# Designing a minibinder against XisI

The target is the XisI protein from Armatimonas sp.

Target sequence: MDSVKEIIKQILSEYVEFFGIQPNMEIEAIFDDEKGHYELLQHGWIGNRRVHGVFLHLDVKGEKIWIQHDGTSDGIATDLMEAGISPKQIILAFRSPSEREGGIFAVA

Starting binder sequence: MKRLRRLAEDLLEVVKDMYPEEDIRVLKEAQDELIEKIEDGGYSKDEAIEVAEEIIEELEEEGEENVAKIMERNLEFIERN

Folding the sequences together gives this model.
Amino acid sequence: MDSVKEIIKQILSEYVEFFGIQPNMEIEAIFDDEKGHYELLQHGWIGNRRVHGVFLHLDVKGEKIWIQHDGTSDGIATDLMEAGISPKQIILAFRSPSEREGGIFAVA
Amino acid sequence: MKRLRRLAEDLLEVVKDMYPEEDIRVLKEAQDELIEKIEDGGYSKDEAIEVAEEIIEELEEEGEENVAKIMERNLEFIERN
């Protein structure tokens, strides 16, 4: 688990394994190591209601992680930091650039 | 400790509309019981597995088969970590 990409894949895979078997609903991992895209997509049906959306979307650019969408209750950055990622490698991309200033995470 | 709790909370949110409200209430109680015993009791991995198995068995005996299946994910997580 030495690379940022391998840490991300481990963490996201645990979400997929933990959520597991659900009737008519899937959370699916889509990993593109070449372009640095890591996503969990939720899709399925609850009765006649279509469910389709991103649960997690992380992009790796160099040594930095851009959190494009974060569906977790406590924030996926917590899991990343527990795995050894510095907050200075993390960008909360779902916030505007001005909203990122003043926190512990990187602006860009 | 907090990782299992975070995963359990996220699972509850994802599945809350897929099961009857009563089942979601039972699931939350079962998860809370397991997490509290692990966190407050200082249980070893083997002890945590035993607690999870007991909770799952009780759920199955009570006819809470959907909740028991979901709780098996908590057990699998404990076994791996």
């Amino acid at each position: 688990m030495d690379s940022v990409k391998e840490i991300i894949k481990q963490i996201l895979s645990e979400y997929v394994e933990f959520f597991g078997i659900q009737p008519n609903m899937e959370i699916e991992a889509i990993f593109d190591d070449e372009k640095g895209h890591y996503e969990l997509l939720q899709h399925g049906w609850i009765g006649n209601r279509r469910v389709h959306g991103v649960f997690l979307h992380l992009d790796v650019k160099g040594e930095k992680i851009w959190i494009q969408h974060d569906g977790t209750s406590d924030g996926i950055a917590t899991d990343l930091m527990e795995a050894g990622i510095s907050p200075k490698q993390i960008i909360l991309a779902f916030r505007s650039p001005s909203e990122r200033e003043g926190g512990i995470f990187a602006v860009a | 400790m907090k990782r299992l709790r975070r995963l359990a909370e996220d699972l509850l949110e994802v599945v809350k509309d897929m099961y009857p409200e009563e089942d979601i209430r039972v699931l939350k109680e079962a998860q809370d019981e397991l997490i509290e015993k692990i966190e407050d009791g200082g249980y070893s991995k083997d002890e945590a597995i035993e607690v999870a198995e007991e909770i799952i068995e009780e759920l199955e005996e009570e006819g809470e088969e959907n909740v028991a299946k979901i709780m098996e994910r908590n057990l699998e997580f404990i076994e791996r970590n």

All structures and binding effects here are model predictions, and experiments might show something different.

## Candidate 1

Q: What does Leu7Phe/Arg73Tyr/Asn74Lys do to the starting binder?

A: It is far inferior by the score. All three original side chains touch the target's Phe18, and Leu7, on the binder's first helix, also meets target Tyr15. The candidate has no reliable placement, so no single swap can be blamed.

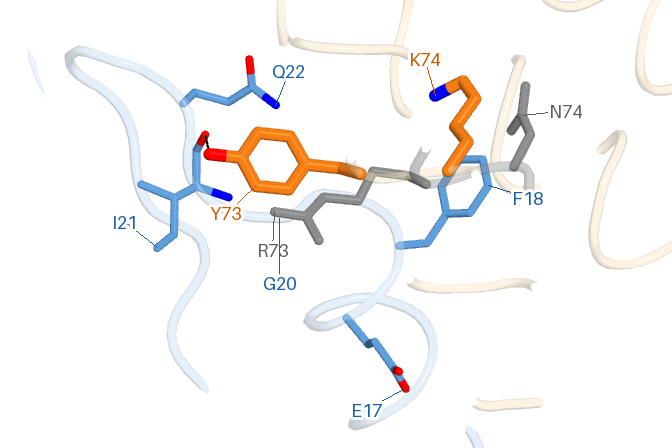
Arg73Tyr and Asn74Lys near target Phe18, Gly20 and Ile21, with old side chains gray, new ones orange and target residues blue. Throughout, dashed lines are the polar contacts of just the one model drawn; the text goes by what most predictions agree on, which may be fewer bonds.

## Candidate 2

Q: How does Arg6His/Phe77Ile fare?

A: By the score, it is far inferior to the start. Binder Arg6 forms salt bridges with target Asp79 and Glu82, while binder Phe77 rests on target Phe18. Giving up a positive charge and an aromatic ring may explain why no convincing complex emerges.

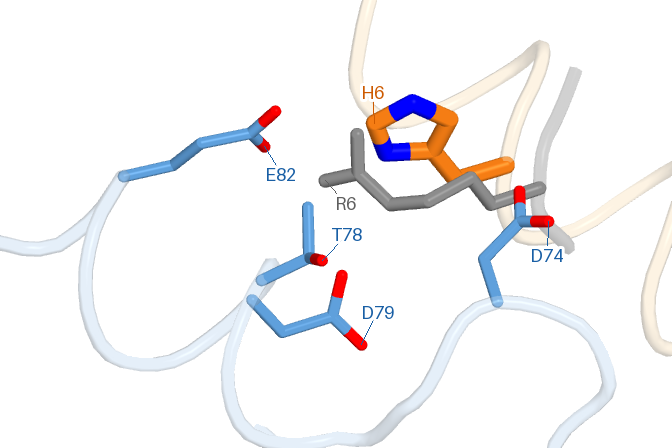
Arg6His beside target Asp74, Thr78, Asp79 and Glu82.

## Candidate 3

Q: What about Leu7Arg/Glu9Pro/Leu11Val?

A: This candidate is far inferior by the score, and its placement is uncertain. The two leucines normally cover the target's Tyr15, Phe18 and Phe19. A charge and a shorter side chain probably suit those rings poorly, and proline may disrupt the binder's first helix.

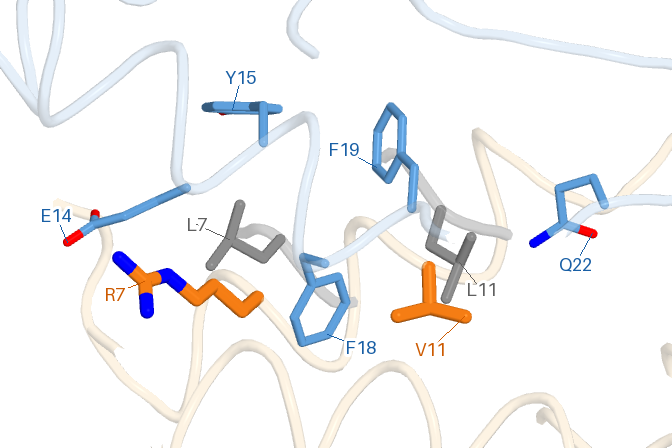
Leu7Arg and Leu11Val, overlaid on the earlier design's pose, near target Tyr15, Phe18 and Phe19.

## Candidate 4

Q: What follows from Val14Phe/Phe77Trp?

A: The pair is far superior by the score and becomes the running best. Binder Val14 touched target Phe19 and Ile27; phenylalanine reaches Phe19, Gln22, Met25 and Gln42. On the binder's fourth helix, Trp77 keeps the contact with target Phe18. The larger rings plausibly fill more of the interface, though their contributions cannot be separated.

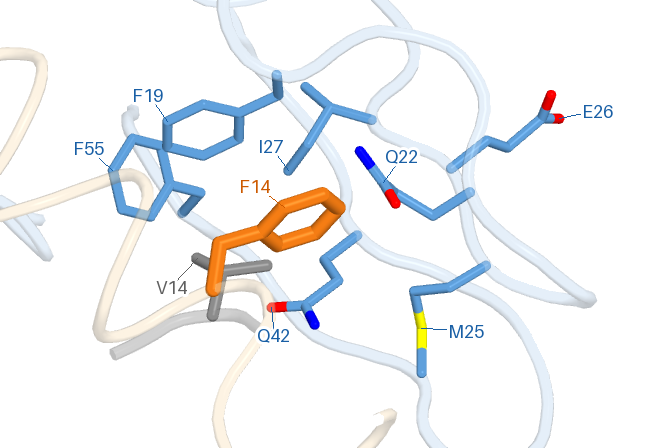
Val14Phe among target Phe19, Gln22, Met25, Ile27 and Gln42.

## Candidate 5

Q: How does Arg6Gln/Leu7Lys/Val15Ile compare with the running best?

A: It proves far inferior by the score. Neutral Gln6 retains a contact with target Asp74 but loses both salt bridges. Binder Lys7 brings a charge beside target Tyr15 and Phe18, while Ile15 still touches target Gln22. The first two swaps look the likelier causes.

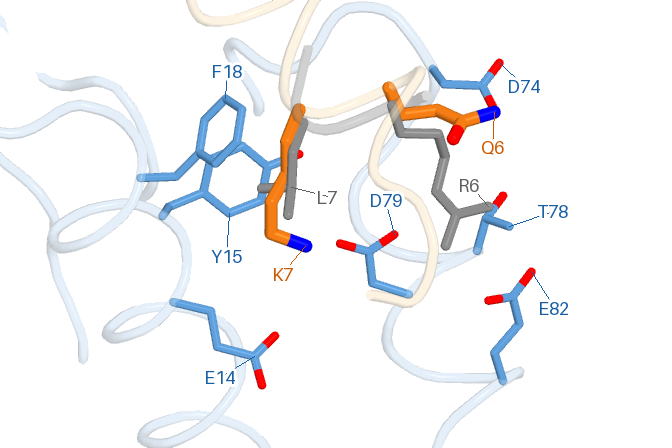
Arg6Gln and Leu7Lys near target Tyr15, Phe18, Asp79 and Glu82.

## Candidate 6

Q: What happens with Phe14Leu/Trp77Val?

A: The result is far inferior by the score. Binder Leu14 touches target Phe19, Ile27 and Phe55 but no longer reaches Gln22, Met25 or Gln42. Binder Val77 meets target Glu17 and Phe18. Both side chains remain hydrophobic, suggesting that size or ring shape matters in at least one position.

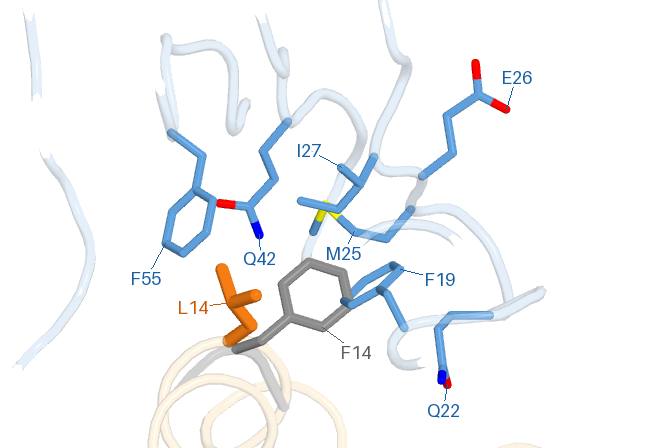
Phe14Leu near target Phe19, Gln22, Met25, Ile27, Gln42 and Phe55.

## Candidate 7

Q: Where does Tyr19Asp/Arg73Leu/Asn74Tyr stand?

A: It is far inferior to the running best by the score. Tyr19, in a binder loop, had a hydrogen bond to target Gln22, and the other two residues lay against target Phe18. Aspartate may be too short for that bond, but without a dependable pose the cause stays open.

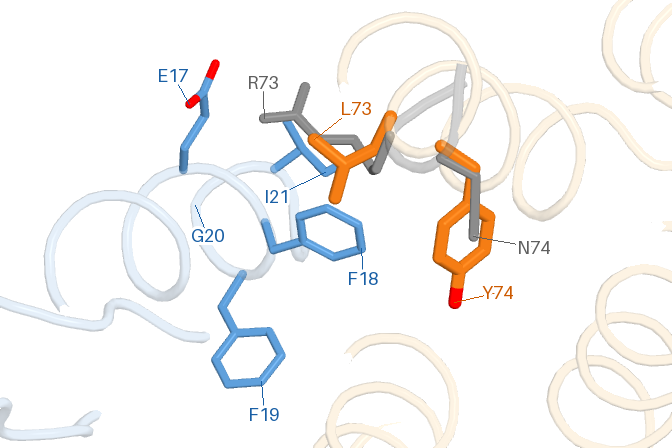
Arg73Leu and Asn74Tyr near target Glu17, Phe18 and Ile21.

## Candidate 8

Q: What comes of Lys2Asn/Leu7Tyr/Val15Arg?

A: By the score it is far inferior, and it finds no trustworthy position on the target. Binder Lys2 had no stable contact, and Val15 touched target Gln22. Tyrosine at binder position 7 might crowd target Tyr15 and Phe18, though that swap is not tested alone.

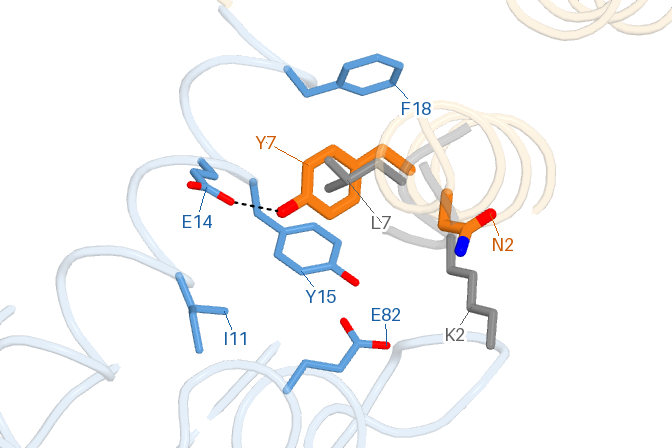
Leu7Tyr and Lys2Asn with target Glu14, Tyr15, Phe18 and Glu82.

## Candidate 9

Q: What is the effect of Glu9Lys/Met18Leu/Leu27Ala?

A: These swaps are far superior by the score, and all enter the running best. Binder Glu9 sat near the target's equally negative Asp74; lysine forms a salt bridge with it and touches target Ser73. In the binder's loop, Leu18 keeps target Met25 and trades Gln22 for Pro23. Position 27 makes no steady contact either way. Turning repulsion into attraction is a plausible, though unisolated, explanation.

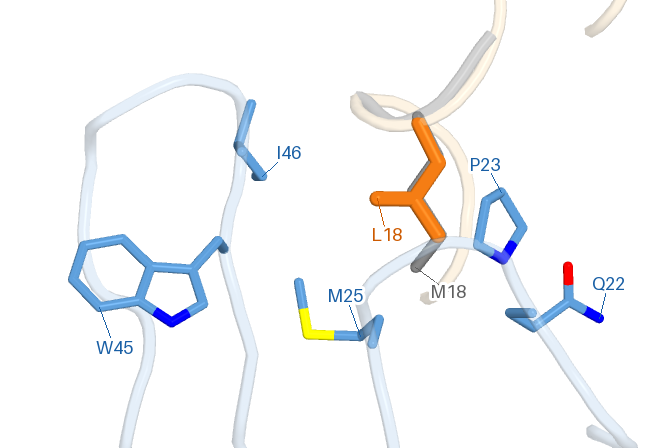
Met18Leu beside target Gln22, Pro23 and Met25.

## Candidate 10

Q: How does the binder respond to Arg6His/Val15Ala/Leu18Met?

A: The candidate is far inferior by the score. His6 touches target Thr78 and hydrogen-bonds to Asp79, but arginine's salt bridges are gone. Binder Ala15 loses target Gln22, Met18 shifts from target Pro23 to Gln22, and Trp77 loses a hydrogen bond to target Glu14. The costs may add up.

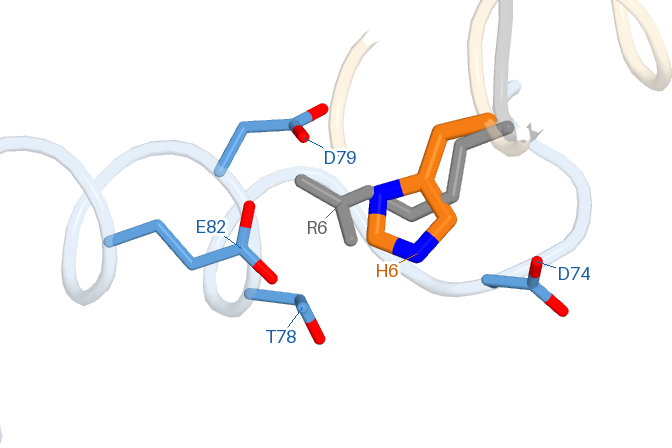
Arg6His facing target Asp74, Thr78, Asp79 and Glu82.

## Candidate 11

Q: What does Val67Ala/Arg73Ala change?

A: It leaves the design inferior by the score. Binder Ala73 still touches target Phe18 but cannot make arginine's hydrogen bonds to the backbone of target Glu17 and Phe18. Position 67 has no lasting target contact, so any effect there is probably indirect.

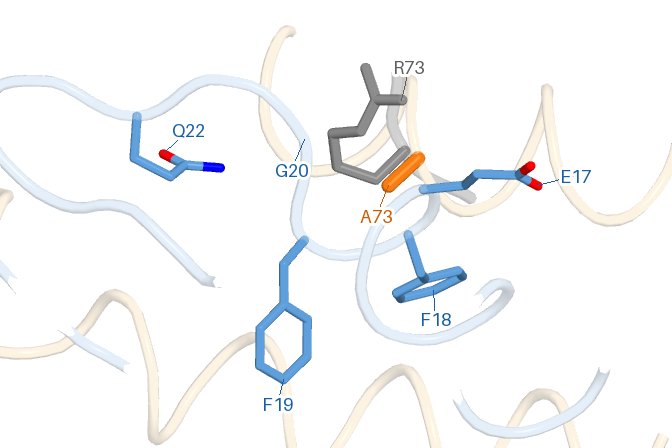
Arg73Ala next to target Glu17, Phe18 and Gly20.

## Candidate 12

Q: How does Asp10Glu/Phe14Arg/Arg80Lys perform?

A: By the score, this combination is inferior. Binder Glu10 keeps hydrogen bonds to target Ser73 but loses the one to Tyr15. Binder Arg14 bonds to target Gln42 while giving up Gln22, Met25 and Ile27, and Lys80 loses the salt bridge to target Glu17. The new polar contacts apparently do not offset these losses.

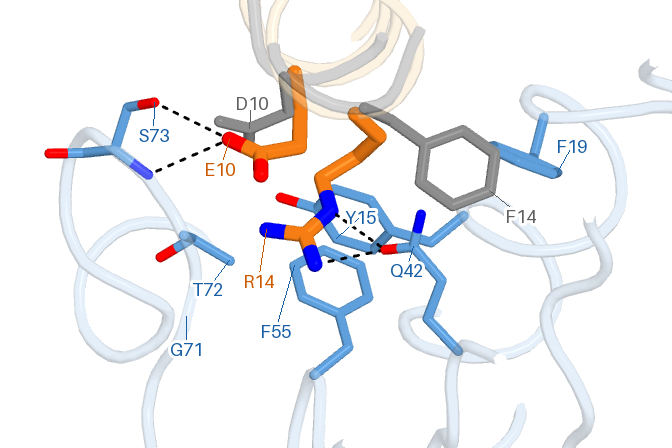
Asp10Glu and Phe14Arg among target Tyr15, Phe19, Gln42, Phe55 and Ser73.

## Candidate 13

Q: And Asp10Pro/Trp77Phe?

A: That pair is far inferior by the score, with no credible binding arrangement. Proline cannot reproduce binder Asp10's hydrogen bonds to target Tyr15 and Ser73, and may bend the helix. Phenylalanine lacks the ring NH with which binder Trp77 can bond to target Glu14.

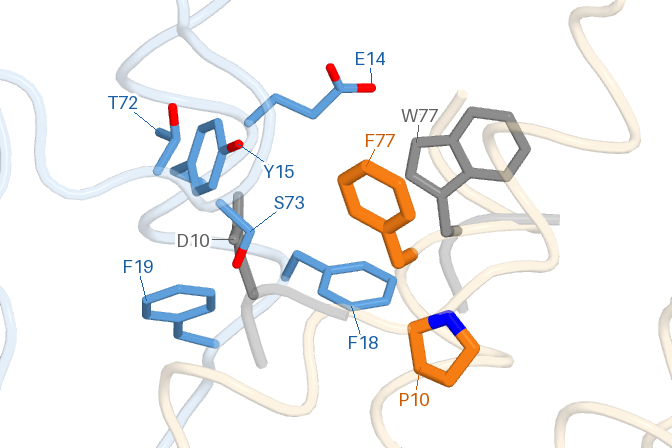
Asp10Pro and Trp77Phe, overlaid on the earlier design's pose, near target Glu14, Tyr15, Phe18 and Ser73.

## Candidate 14

Q: What results from Asp17Gly/Lys69Tyr/Arg73Ala?

A: The trio is superior by the score and is carried forward as the running best. Binder Lys69 had no steady contact, whereas tyrosine lies against Ile21 in a target loop and hydrogen-bonds to its backbone. Binder Gly17 gives up a salt bridge with target Arg49 and only grazes Ile46. Ala73 again loses its hydrogen bonds. Since Arg73Ala also appears in inferior candidate 11, the new tyrosine contact seems the likeliest source of the gain.

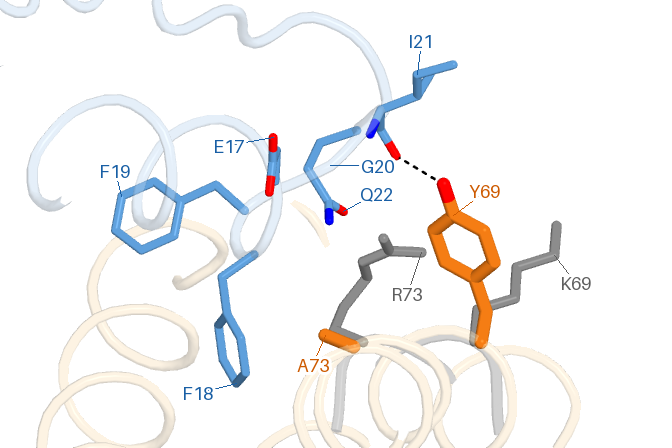
Arg73Ala and Lys69Tyr near target Phe18, Gly20 and Ile21.

## Candidate 15

Q: What difference does Asp46Glu/Ile78Leu make?

A: It is about level by the score, so the running best stays. These conservative swaps, on the binder's third and fourth helices, make no persistent target contact before or after.

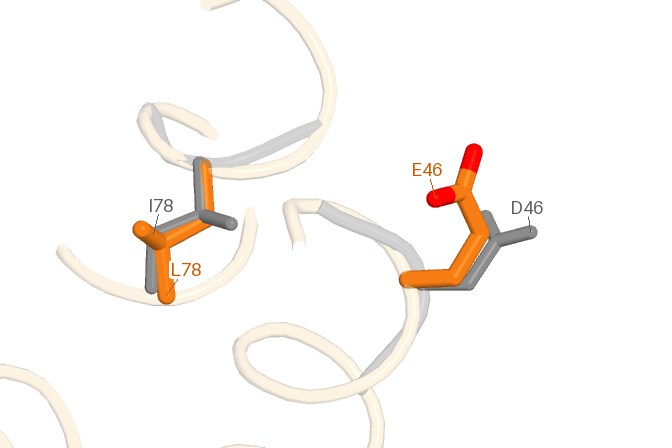
Asp46Glu and Ile78Leu, with no target residue near enough to draw.

## Candidate 16

Q: How does Glu36Arg/Glu62Asn/Asn74Val turn out?

A: By the score it is roughly tied, and it is not kept. Binder positions 36 and 62 have no steady hold on the target, and position 74 only brushes target Phe18 with either side chain, which probably explains the tolerance.

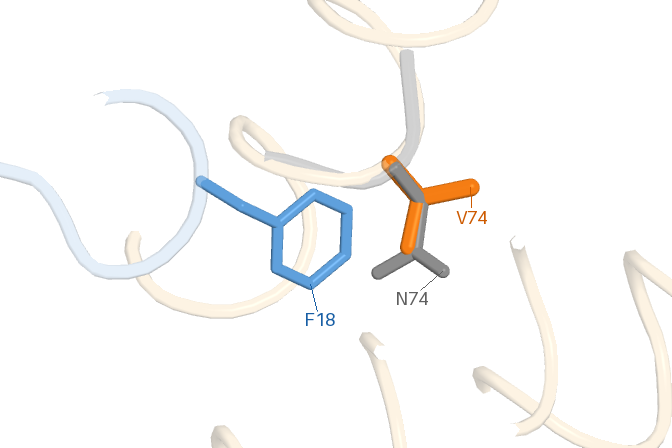
Asn74Val beside target Phe18.

## Candidate 17

Q: What does Arg3Ala/Leu18Met/Asn74Arg bring?

A: It is far inferior by the score, and the complex cannot be modelled with confidence. Alanine cannot keep binder Arg3's salt bridge to target Glu14. Binder Leu18 had touched target Met25, and position 74 barely met target Phe18. The lost bridge is one suspect among three.

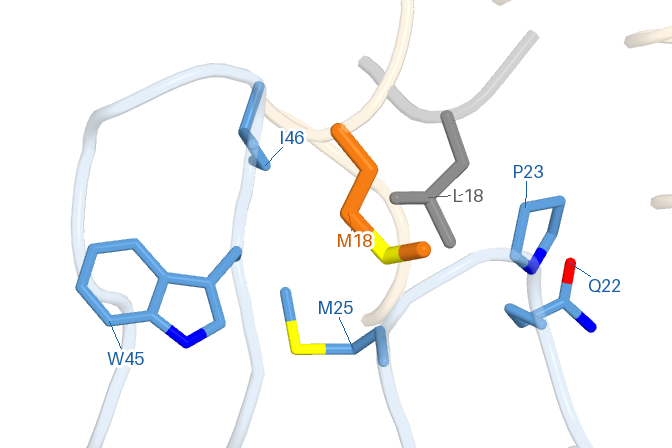
Leu18Met near target Gln22, Pro23 and Met25.

## The final design

Candidate 14 is the overall best, far superior to the start by the score and with a confidently predicted interface. It carries Glu9Lys/Val14Phe/Asp17Gly/Met18Leu/Leu27Ala/Lys69Tyr/Arg73Ala/Phe77Trp.

Final binder sequence: MKRLRRLAKDLLEFVKGLYPEEDIRVAKEAQDELIEKIEDGGYSKDEAIEVAEEIIEELEEEGEENVAYIMEANLEWIERN

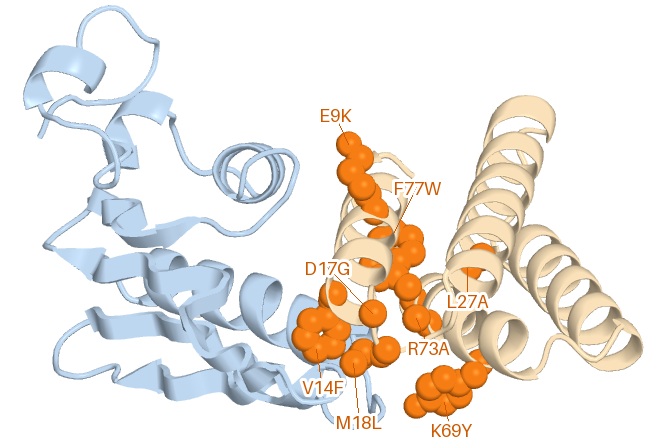
The whole final complex, with the target pale blue, the binder pale orange and side chains that differ from the start as orange spheres.

## What this target wants

The predictions favor hydrophobic cover over the target's Tyr15, Phe18 and Phe19, supplied by binder Leu4, Leu7 and Leu11. They also favor large rings: binder Phe14 reaching toward target Met25 and Gln42, Trp77 against target Phe18 and Glu14, and Tyr69 at target Ile21. Binder Val15, Leu18 and Tyr19 meet the target's stretch from Gln22 to Met25.

Around this core, the favored design answers target acids with positive side chains: Arg3 for Glu14, Arg6 for Asp79 and Glu82, Lys9 for Asp74, and Arg80 for Glu17. Binder Asp10 supplies hydrogen bonds to target Tyr15 and Ser73.

The predictions disfavor candidates that replace Arg6 or Leu7, remove the rings at 14 and 77, put proline in the first helix, or leave an acid facing target Asp74. Because swaps always come in groups, each single-position preference remains an inference.